Nanobody side chains against a YCII-related domain protein

The target is a YCII-related domain-containing protein from Actinomycetes, possibly a single domain of it.

Target sequence: MKYLVMIQGTQASYDAMEGRPSPGNPVWSEADLAAMFAHMGAINDDLAETGELVDGNGLAAPAQSRTVLAGPDGKPVITDGPYGETKEVLAGYWVVDCASLERVTEIAARVVACPEPEGSTPSPVVIRPIDSGPEA

Starting nanobody: QVQLVETGGGLVQPGGSLRLSCAASGFTSGDFATGWARQVPGKGLEWVSRIFGWGYIKYQDSVKGRFTISRDNAKSTVYLQMNSLKPEDTAVYYCAKETYIDGEVTALWGQGTQVTVSS

Predicted complex (target, then binder):
């Protein structure tokens, strides 16, 4: 079965990676970034070796997002950048093909253990099963 | 044996541009970051820019908006486009790769290419 493993983040957490700290979001040093990306890479390598890795990406900050809403006369309303309030949004993901939810939970636990600077507020990792398509 | 070879350095006037290239040979796996550091005369070695896993890019504040890092994975090459060069950018520029080997982070460095910005 396929599962989506989601890392949540905020514009504030992205700003901290760029050297702009806030409460619960201390600055990331060059060493902190290296440790985090090394940890993520090790997870990717292990999942690729077991054949469980389908896809994985990090996403750009919410400030770079575009929102499209239905508007008058069927014309969309387009808004660039983040909302006026800070919200947790998808920051990165894996798609994994695993034998069980227990196995995906083990993977997610490893993602949660990713090193972060001292004083960081923990971000949740969310697992969602992906609906199966019709079998051929 | 992994080797990194920098090219594209030289002498340029203030406001000019250079493009550095770093070609990798004998290296294929385990990298989670690649980029450029520089040795400015009278200062220690400092990171200029890195591309991390999933394509996250970090720039030193003094070069943001002037320098652009990119890579061509098919050629195992990373580039640094340097625009609006200033005398304080004068340095030896080193290409680097960071890898995760046997549970440890290590950095591999090139031999360096000189960039001189002088009127």
């Amino acid at each position: 079965m396929k599962y989506l493993v989601m890392i949540q983040g905020t514009q504030a957490s992205y700003d901290a990676m760029e050297g702009r700290p806030s409460p619960g979001n201390p600055v990331w040093s060059e060493a902190d970034l290296a440790a985090m990306f090394a940890h993520m890479g090790a997870i990717n390598d292990d999942l690729a070796e077991t054949g469980e890795l389908v896809d994985g990406n990090g996403l750009a900050a919410p400030a770079q997002s575009r929102t499209v809403l239905a508007g008058p006369d069927g014309k969309p309303v387009i808004t660039d950048g983040p909302y006026g309030e800070t919200k947790e949004v998808l920051a990165g993901y894996w798609v994994v093909d695993c034998a069980s939810l227990e196995r995906v939970t083990e993977i997610a636990a490893r993602v949660v253990a990713c090193p972060e600077p001292e004083g960081s507020t923990p971000s949740p990792v969310v697992i969602r099963p992906i609906d199966s398509g019709p079998e051929a | 044996q992994v080797q990194l070879v920098e090219t594209g350095g030289g002498l340029v006037q203030p406001g000019g541009s250079l493009r550095l290239s770093c070609a990798a040979s004998g290296f294929t796996s385990g990298d989670f970051a690649t980029g450029w550091a520089r040795q400015v005369p009278g200062k220690g070695l400092e990171w200029v820019s890195r591309i991390f896993g999933w394509g996250y890019i970090k720039y030193q504040d003094s070069v943001k908006g002037r320098f652009t890092i990119s890579r061509d994975n098919a050629k195992s090459t990373v580039y640094l486009q340097m625009n609006s060069l200033k005398p304080e950018d004068t340095a030896v520029y080193y290409c680097a790769k960071e890898t995760y080997i046997d549970g440890e982070v290590t950095a591999l460095w090139g031999q360096g290419t000189q960039v001189t910005v002088s009127s």

The target's site combines helical residues (Met17, Glu18 and an alanine-rich face from Glu30 to Asn44) with the strand residues Gly56, Asn57, Gly58 and Trp94. Numbering runs sequentially along each chain, with no antibody scheme. All structures and binding changes here come from computation, not experiment. Each step makes replacements in the incumbent, the best nanobody so far.

Step 1 makes p.Phe52Met in CDR2, and computed binding goes down sharply. Phe52 rests against the target's Leu33 and Phe37, whereas the methionine variant cannot be placed reliably. A flexible chain probably covers that patch less well than a ring.

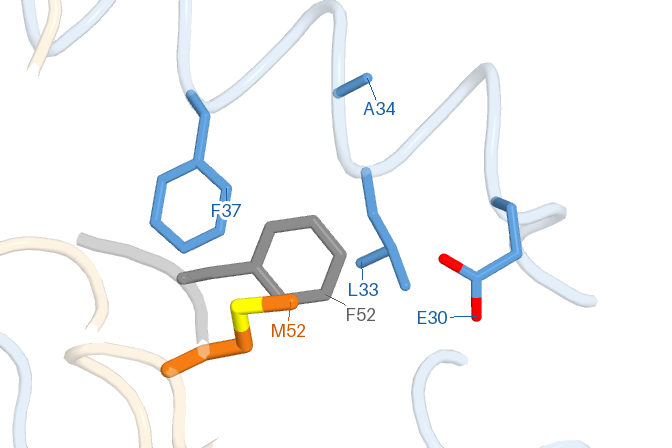
p.Phe52Met beside target Leu33 and Phe37, with the old side chain gray, the new one orange and target residues blue. These views use one predicted model apiece and draw its polar contacts as dashes; the text follows the consensus of the predictions, so the two can differ.

Step 2 pairs p.Phe52Tyr with p.Trp54Phe in CDR2. Computed binding goes up, and both are carried forward. Tyr52 keeps the ring contacts and adds a hydrogen bond to target Glu30. Phe54 stays on the target's strands, reaches Met40 and Asn44, and forms a backbone hydrogen bond with Gly58. Either replacement could be responsible.

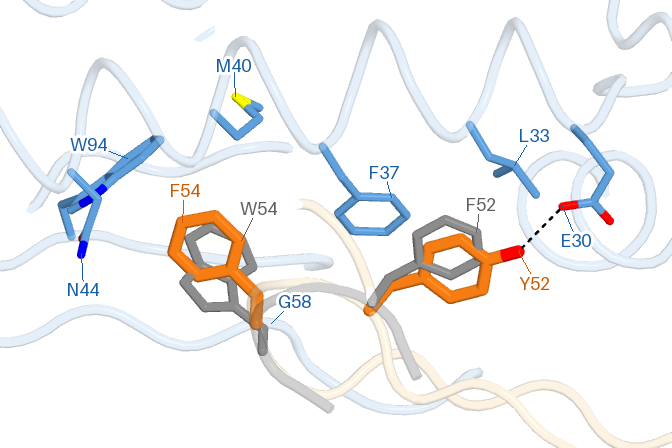
p.Phe52Tyr and p.Trp54Phe among target Glu30, Phe37, Met40 and Trp94.

Step 3 tries p.Lys58Tyr in CDR2, and computed binding falls a long way. Lys58 only grazes the target's Met17, Glu18 and Leu33, and the variant has no dependable pose, so the contacts do not explain the loss.

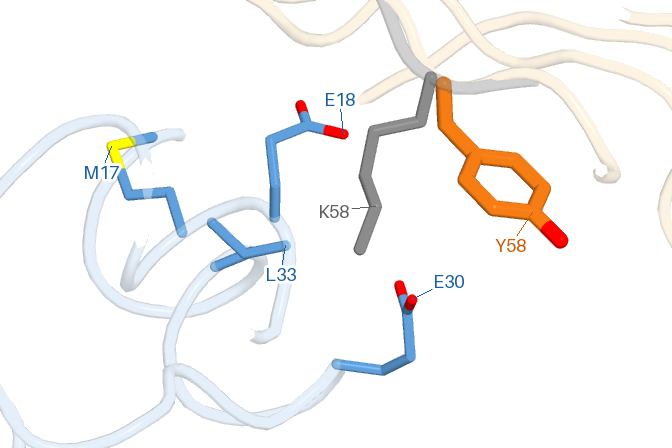
p.Lys58Tyr overlaid on the earlier pose, near target Met17, Glu18 and Leu33.

In step 4, p.Phe32Trp in CDR1 sends computed binding far down. Phe32 lies against target Ala34, Phe37 and Ala38; with tryptophan, no convincing complex emerges. The larger ring may not fit against the helix.

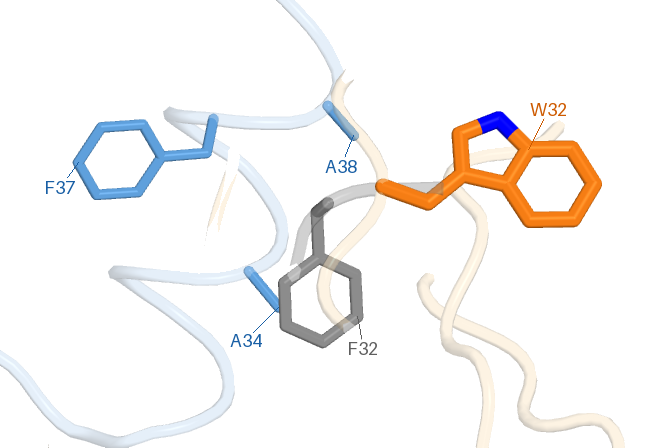
p.Phe32Trp facing target Ala34, Phe37 and Ala38.

In step 5, p.Phe32Ala sends computed binding up, giving a new incumbent. Ala32 touches only target Ala34, and the backbone bond to target Gly58 disappears. However, the binder's Arg50 and Tyr52 settle against target Glu30, and its Lys58 hydrogen-bonds to the backbone of target Met17. Less bulk here may let CDR2 seat better.

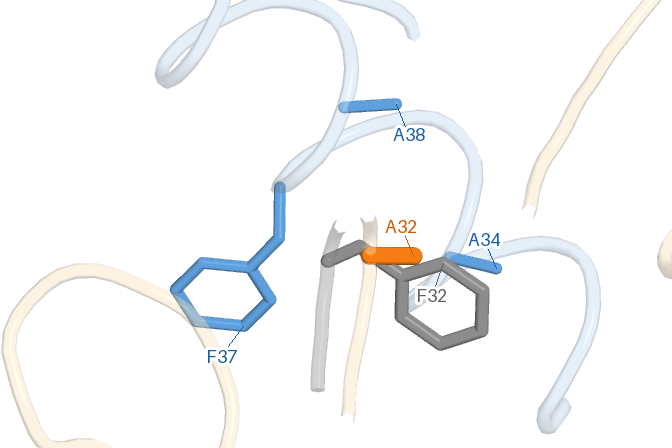
p.Phe32Ala facing target Ala34, Phe37 and Ala38.

Step 6 combines p.Asp31Val in CDR1 with p.Gly53Trp in CDR2, and computed binding drops steeply. Position 31 stays peripheral. Trp53 spreads over the target's Phe37, Met40, Gly41 and Asn44, while binder Phe54 loses Met40 and Asn44. Tryptophan may be displacing its neighbour, though the two replacements are not tested separately.

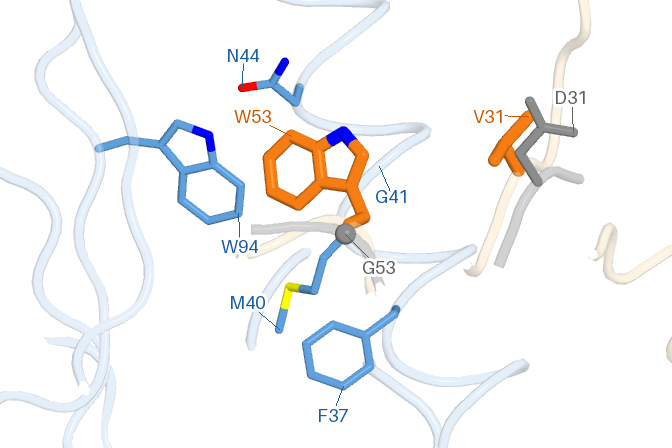
p.Asp31Val and p.Gly53Trp with target Phe37, Met40, Gly41 and Asn44.

Step 7 is p.Tyr56Leu in CDR2, and computed binding goes down heavily. Tyr56 contacts target Met17 and Phe37 and hydrogen-bonds to Glu18. Leucine retains only Phe37, and binder Lys58 loses its hydrogen bond too. The shorter side chain seems unable to span both helical patches.

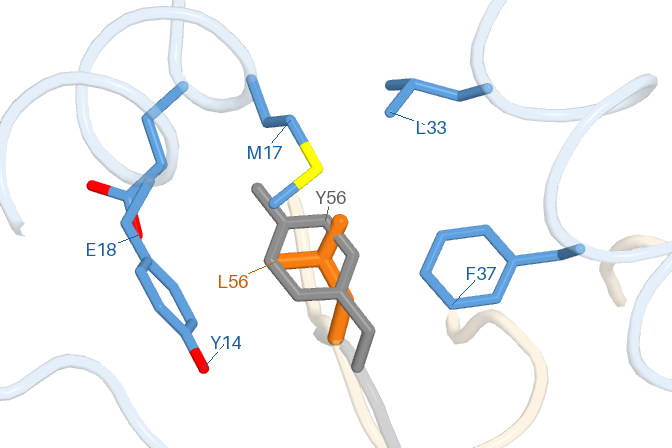
p.Tyr56Leu near target Met17, Glu18 and Phe37.

With p.Phe54Leu in step 8, computed binding is much lower. Phe54 touches the target's Met40, Asn44, Asn57 and Trp94, but leucine meets only Phe37 and Met40. Hydrophobicity alone appears insufficient without the reach to the strands.

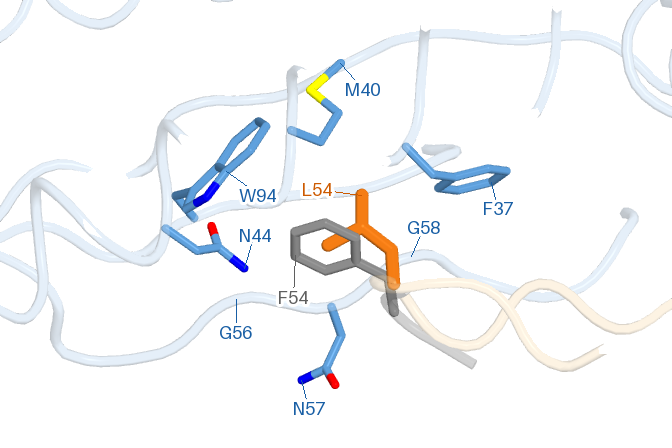
p.Phe54Leu among target Phe37, Met40, Asn57 and Trp94.

Step 9 brings p.Glu98Lys and p.Val105Ala into CDR3, and computed binding goes far down. Glu98 sits against target Glu30 despite their like charges, and Val105 covers target Ala31. Reversing the charge looks attractive on paper, yet the variant finds no reliable placement. The blame cannot be divided between the replacements.

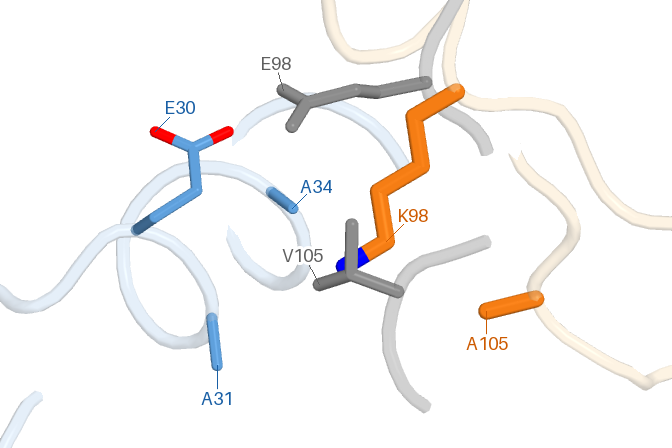
p.Glu98Lys and p.Val105Ala overlaid on the earlier pose, by target Glu30, Ala31 and Ala34.

Step 10, p.Phe54Ser, lowers computed binding greatly. The ring lying between target Met40 and Trp94 is gone, and the pose becomes uncertain. A small polar group presumably leaves that hydrophobic surface uncovered.

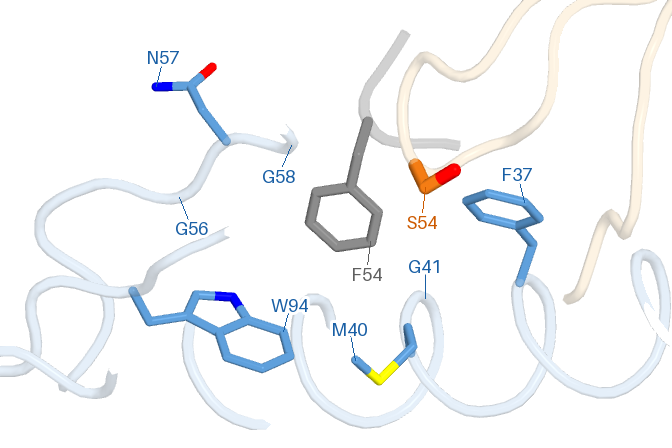
p.Phe54Ser overlaid on the earlier pose, near target Met40, Asn57 and Trp94.

Step 11 tries p.Phe54Thr, and computed binding again falls sharply. No trustworthy pose results, suggesting that threonine's extra methyl is no substitute for a ring against target Met40 and Trp94.

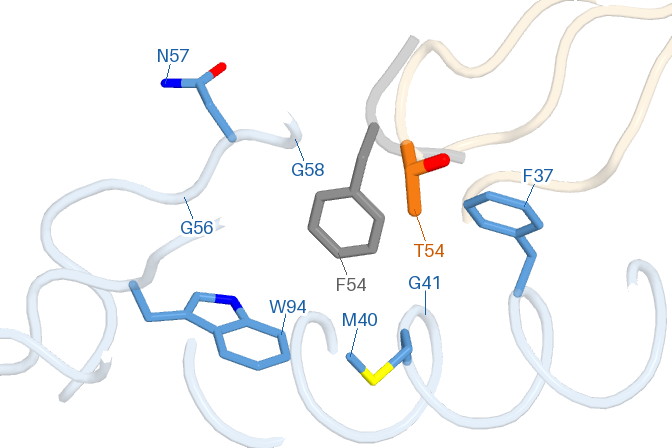
p.Phe54Thr overlaid on the earlier pose, near target Met40, Asn57 and Trp94.

Step 12 makes p.Glu98Asp, and computed binding goes down by a wide margin. Aspartate keeps the charge but, being shorter, leaves target Glu30 and finds no lasting partner. Binder Tyr52 also loses its packing against Glu30. Glutamate's reach may therefore be worth more than its repulsion costs.

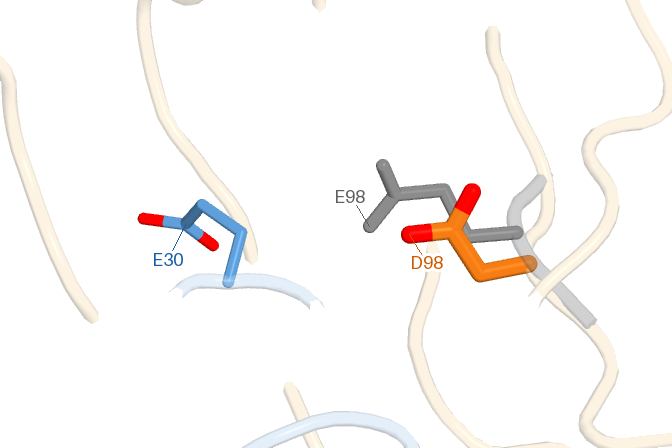
p.Glu98Asp beside target Glu30.

In step 13, p.Tyr100Leu in CDR3 brings a large fall in computed binding. Tyr100 lies over the target's Ala34 and Ala35, while leucine touches Ala38 instead, and binder Glu98 comes away from target Glu30. Alanines leave a shallow surface that plausibly suits a flat ring.

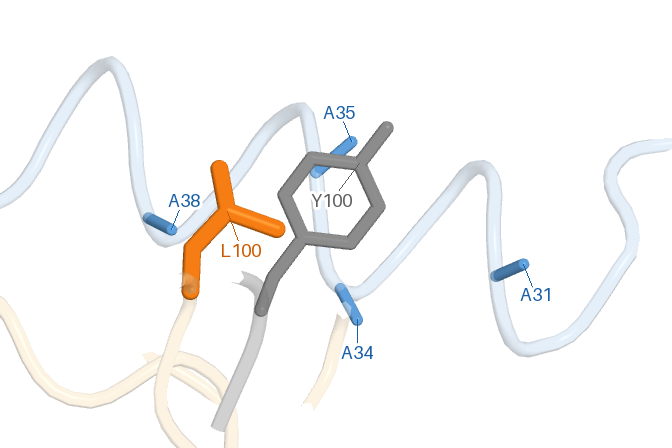
p.Tyr100Leu over target Ala31, Ala34, Ala35 and Ala38.

Step 14 joins p.Arg50Lys and p.Tyr52Asn in CDR2, and computed binding drops severely. In the incumbent, Arg50 forms a salt bridge with target Glu30, while Tyr52 hydrogen-bonds to it and covers target Leu33 and Phe37. The variant cannot be positioned with confidence. Losing arginine's broad charged group, the ring, or both could be the cause.

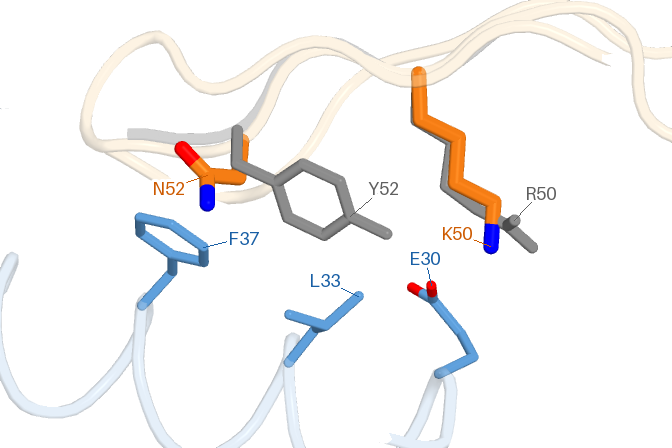
p.Arg50Lys and p.Tyr52Asn overlaid on the earlier pose, by target Glu30, Leu33 and Phe37.

Step 15, p.Tyr56Phe, leaves computed binding about level, so the incumbent keeps tyrosine. Phenylalanine gives up the hydrogen bond to target Glu18 but holds Met17 and Phe37 and adds Leu33. Set beside the leucine result, this suggests the ring matters more than the hydroxyl.

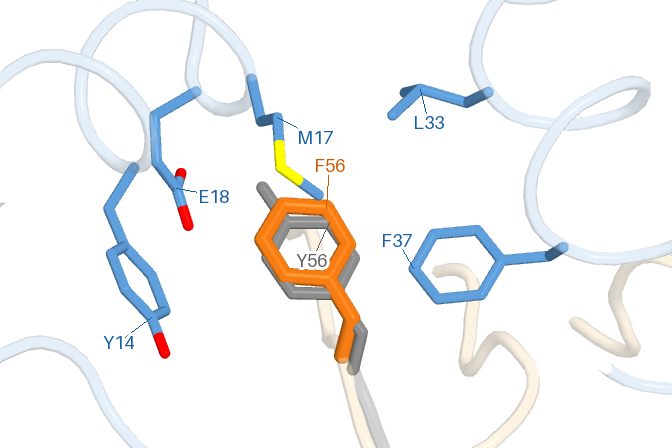
p.Tyr56Phe near target Met17, Glu18, Leu33 and Phe37.

Step 16 makes p.Gly53Asn in CDR2; computed binding goes up and the replacement is kept. Glycine hardly reaches target Phe37, whereas asparagine leans on it and hydrogen-bonds to its backbone. Binder Phe54 keeps its partners and gains target Gly41. A modest polar side chain seems to fill the gap without crowding.

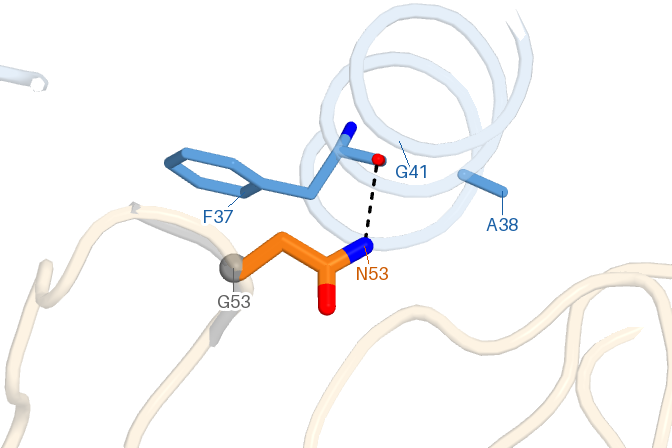
p.Gly53Asn beside target Phe37, Ala38 and Gly41.

Step 17 repeats p.Phe54Thr, now next to Asn53, and computed binding goes down steeply. Threonine touches only target Phe37, giving up Met40, Gly41, Asn44, Asn57 and Trp94. A new salt bridge from binder Lys64 to target Glu18 evidently does not compensate.

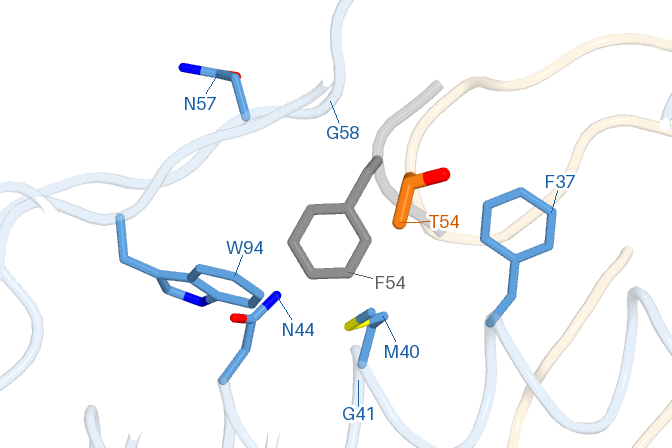
p.Phe54Thr among target Phe37, Met40, Asn44 and Trp94.

With p.Tyr52Ser in step 18, computed binding falls far below the incumbent's. The variant has no credible pose. Serine keeps a hydroxyl but is probably too short to reach target Glu30, and it offers no ring for Leu33 and Phe37.

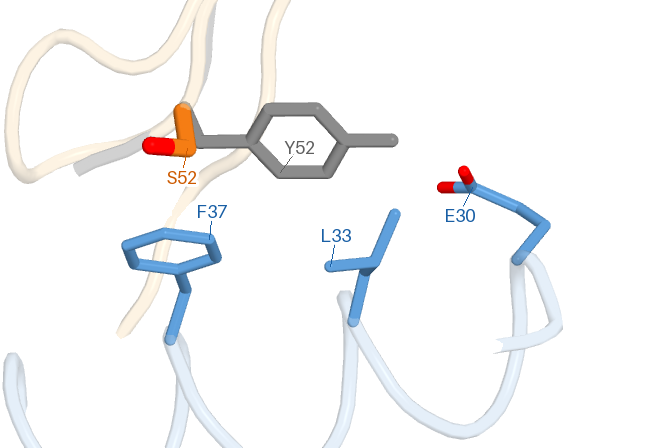
p.Tyr52Ser overlaid on the earlier pose, by target Glu30, Leu33 and Phe37.

The best design overall is the incumbent from step 16, carrying p.Phe32Ala, p.Phe52Tyr, p.Gly53Asn and p.Trp54Phe. Its computed binding is far above the start's, and its interface is predicted with confidence.

Final nanobody: QVQLVETGGGLVQPGGSLRLSCAASGFTSGDAATGWARQVPGKGLEWVSRIYNFGYIKYQDSVKGRFTISRDNAKSTVYLQMNSLKPEDTAVYYCAKETYIDGEVTALWGQGTQVTVSS

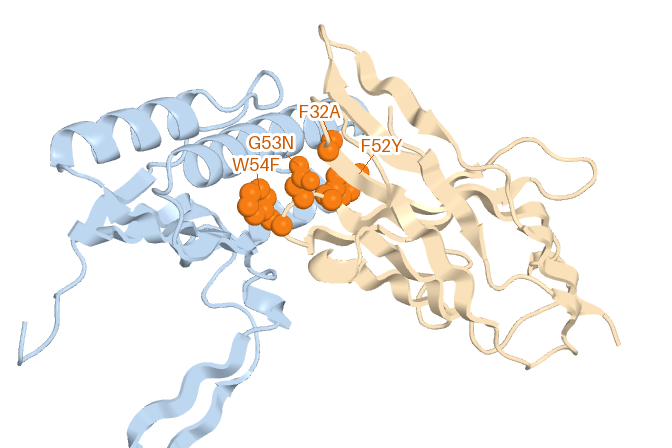
The final complex, with the target pale blue, the binder pale orange and side chains that differ from the start as orange spheres.

The predictions favor a binder whose CDR2 carries the interface with aromatic rings: Tyr52 on target Leu33 and Phe37, Phe54 reaching from target Met40 to Trp94, and tyrosine or phenylalanine at 56 between target Met17 and Phe37. Polar contacts surround them, from binder Arg50 and Tyr52 to target Glu30, and from binder Asn53 and Lys58 to the target's backbone. Along the target's alanine-rich helix, the favored design has a small residue at 32, tyrosine at 100 and valine at 105, and it keeps glutamate at 98 despite the nearby like charge.

The predictions argue against aliphatic or small polar substitutes for those rings, tryptophan at 32, tyrosine at 58 and a shortened side chain at 98. Tryptophan at 53 and lysine at 50 or 98 also look risky, although each appears only alongside another replacement.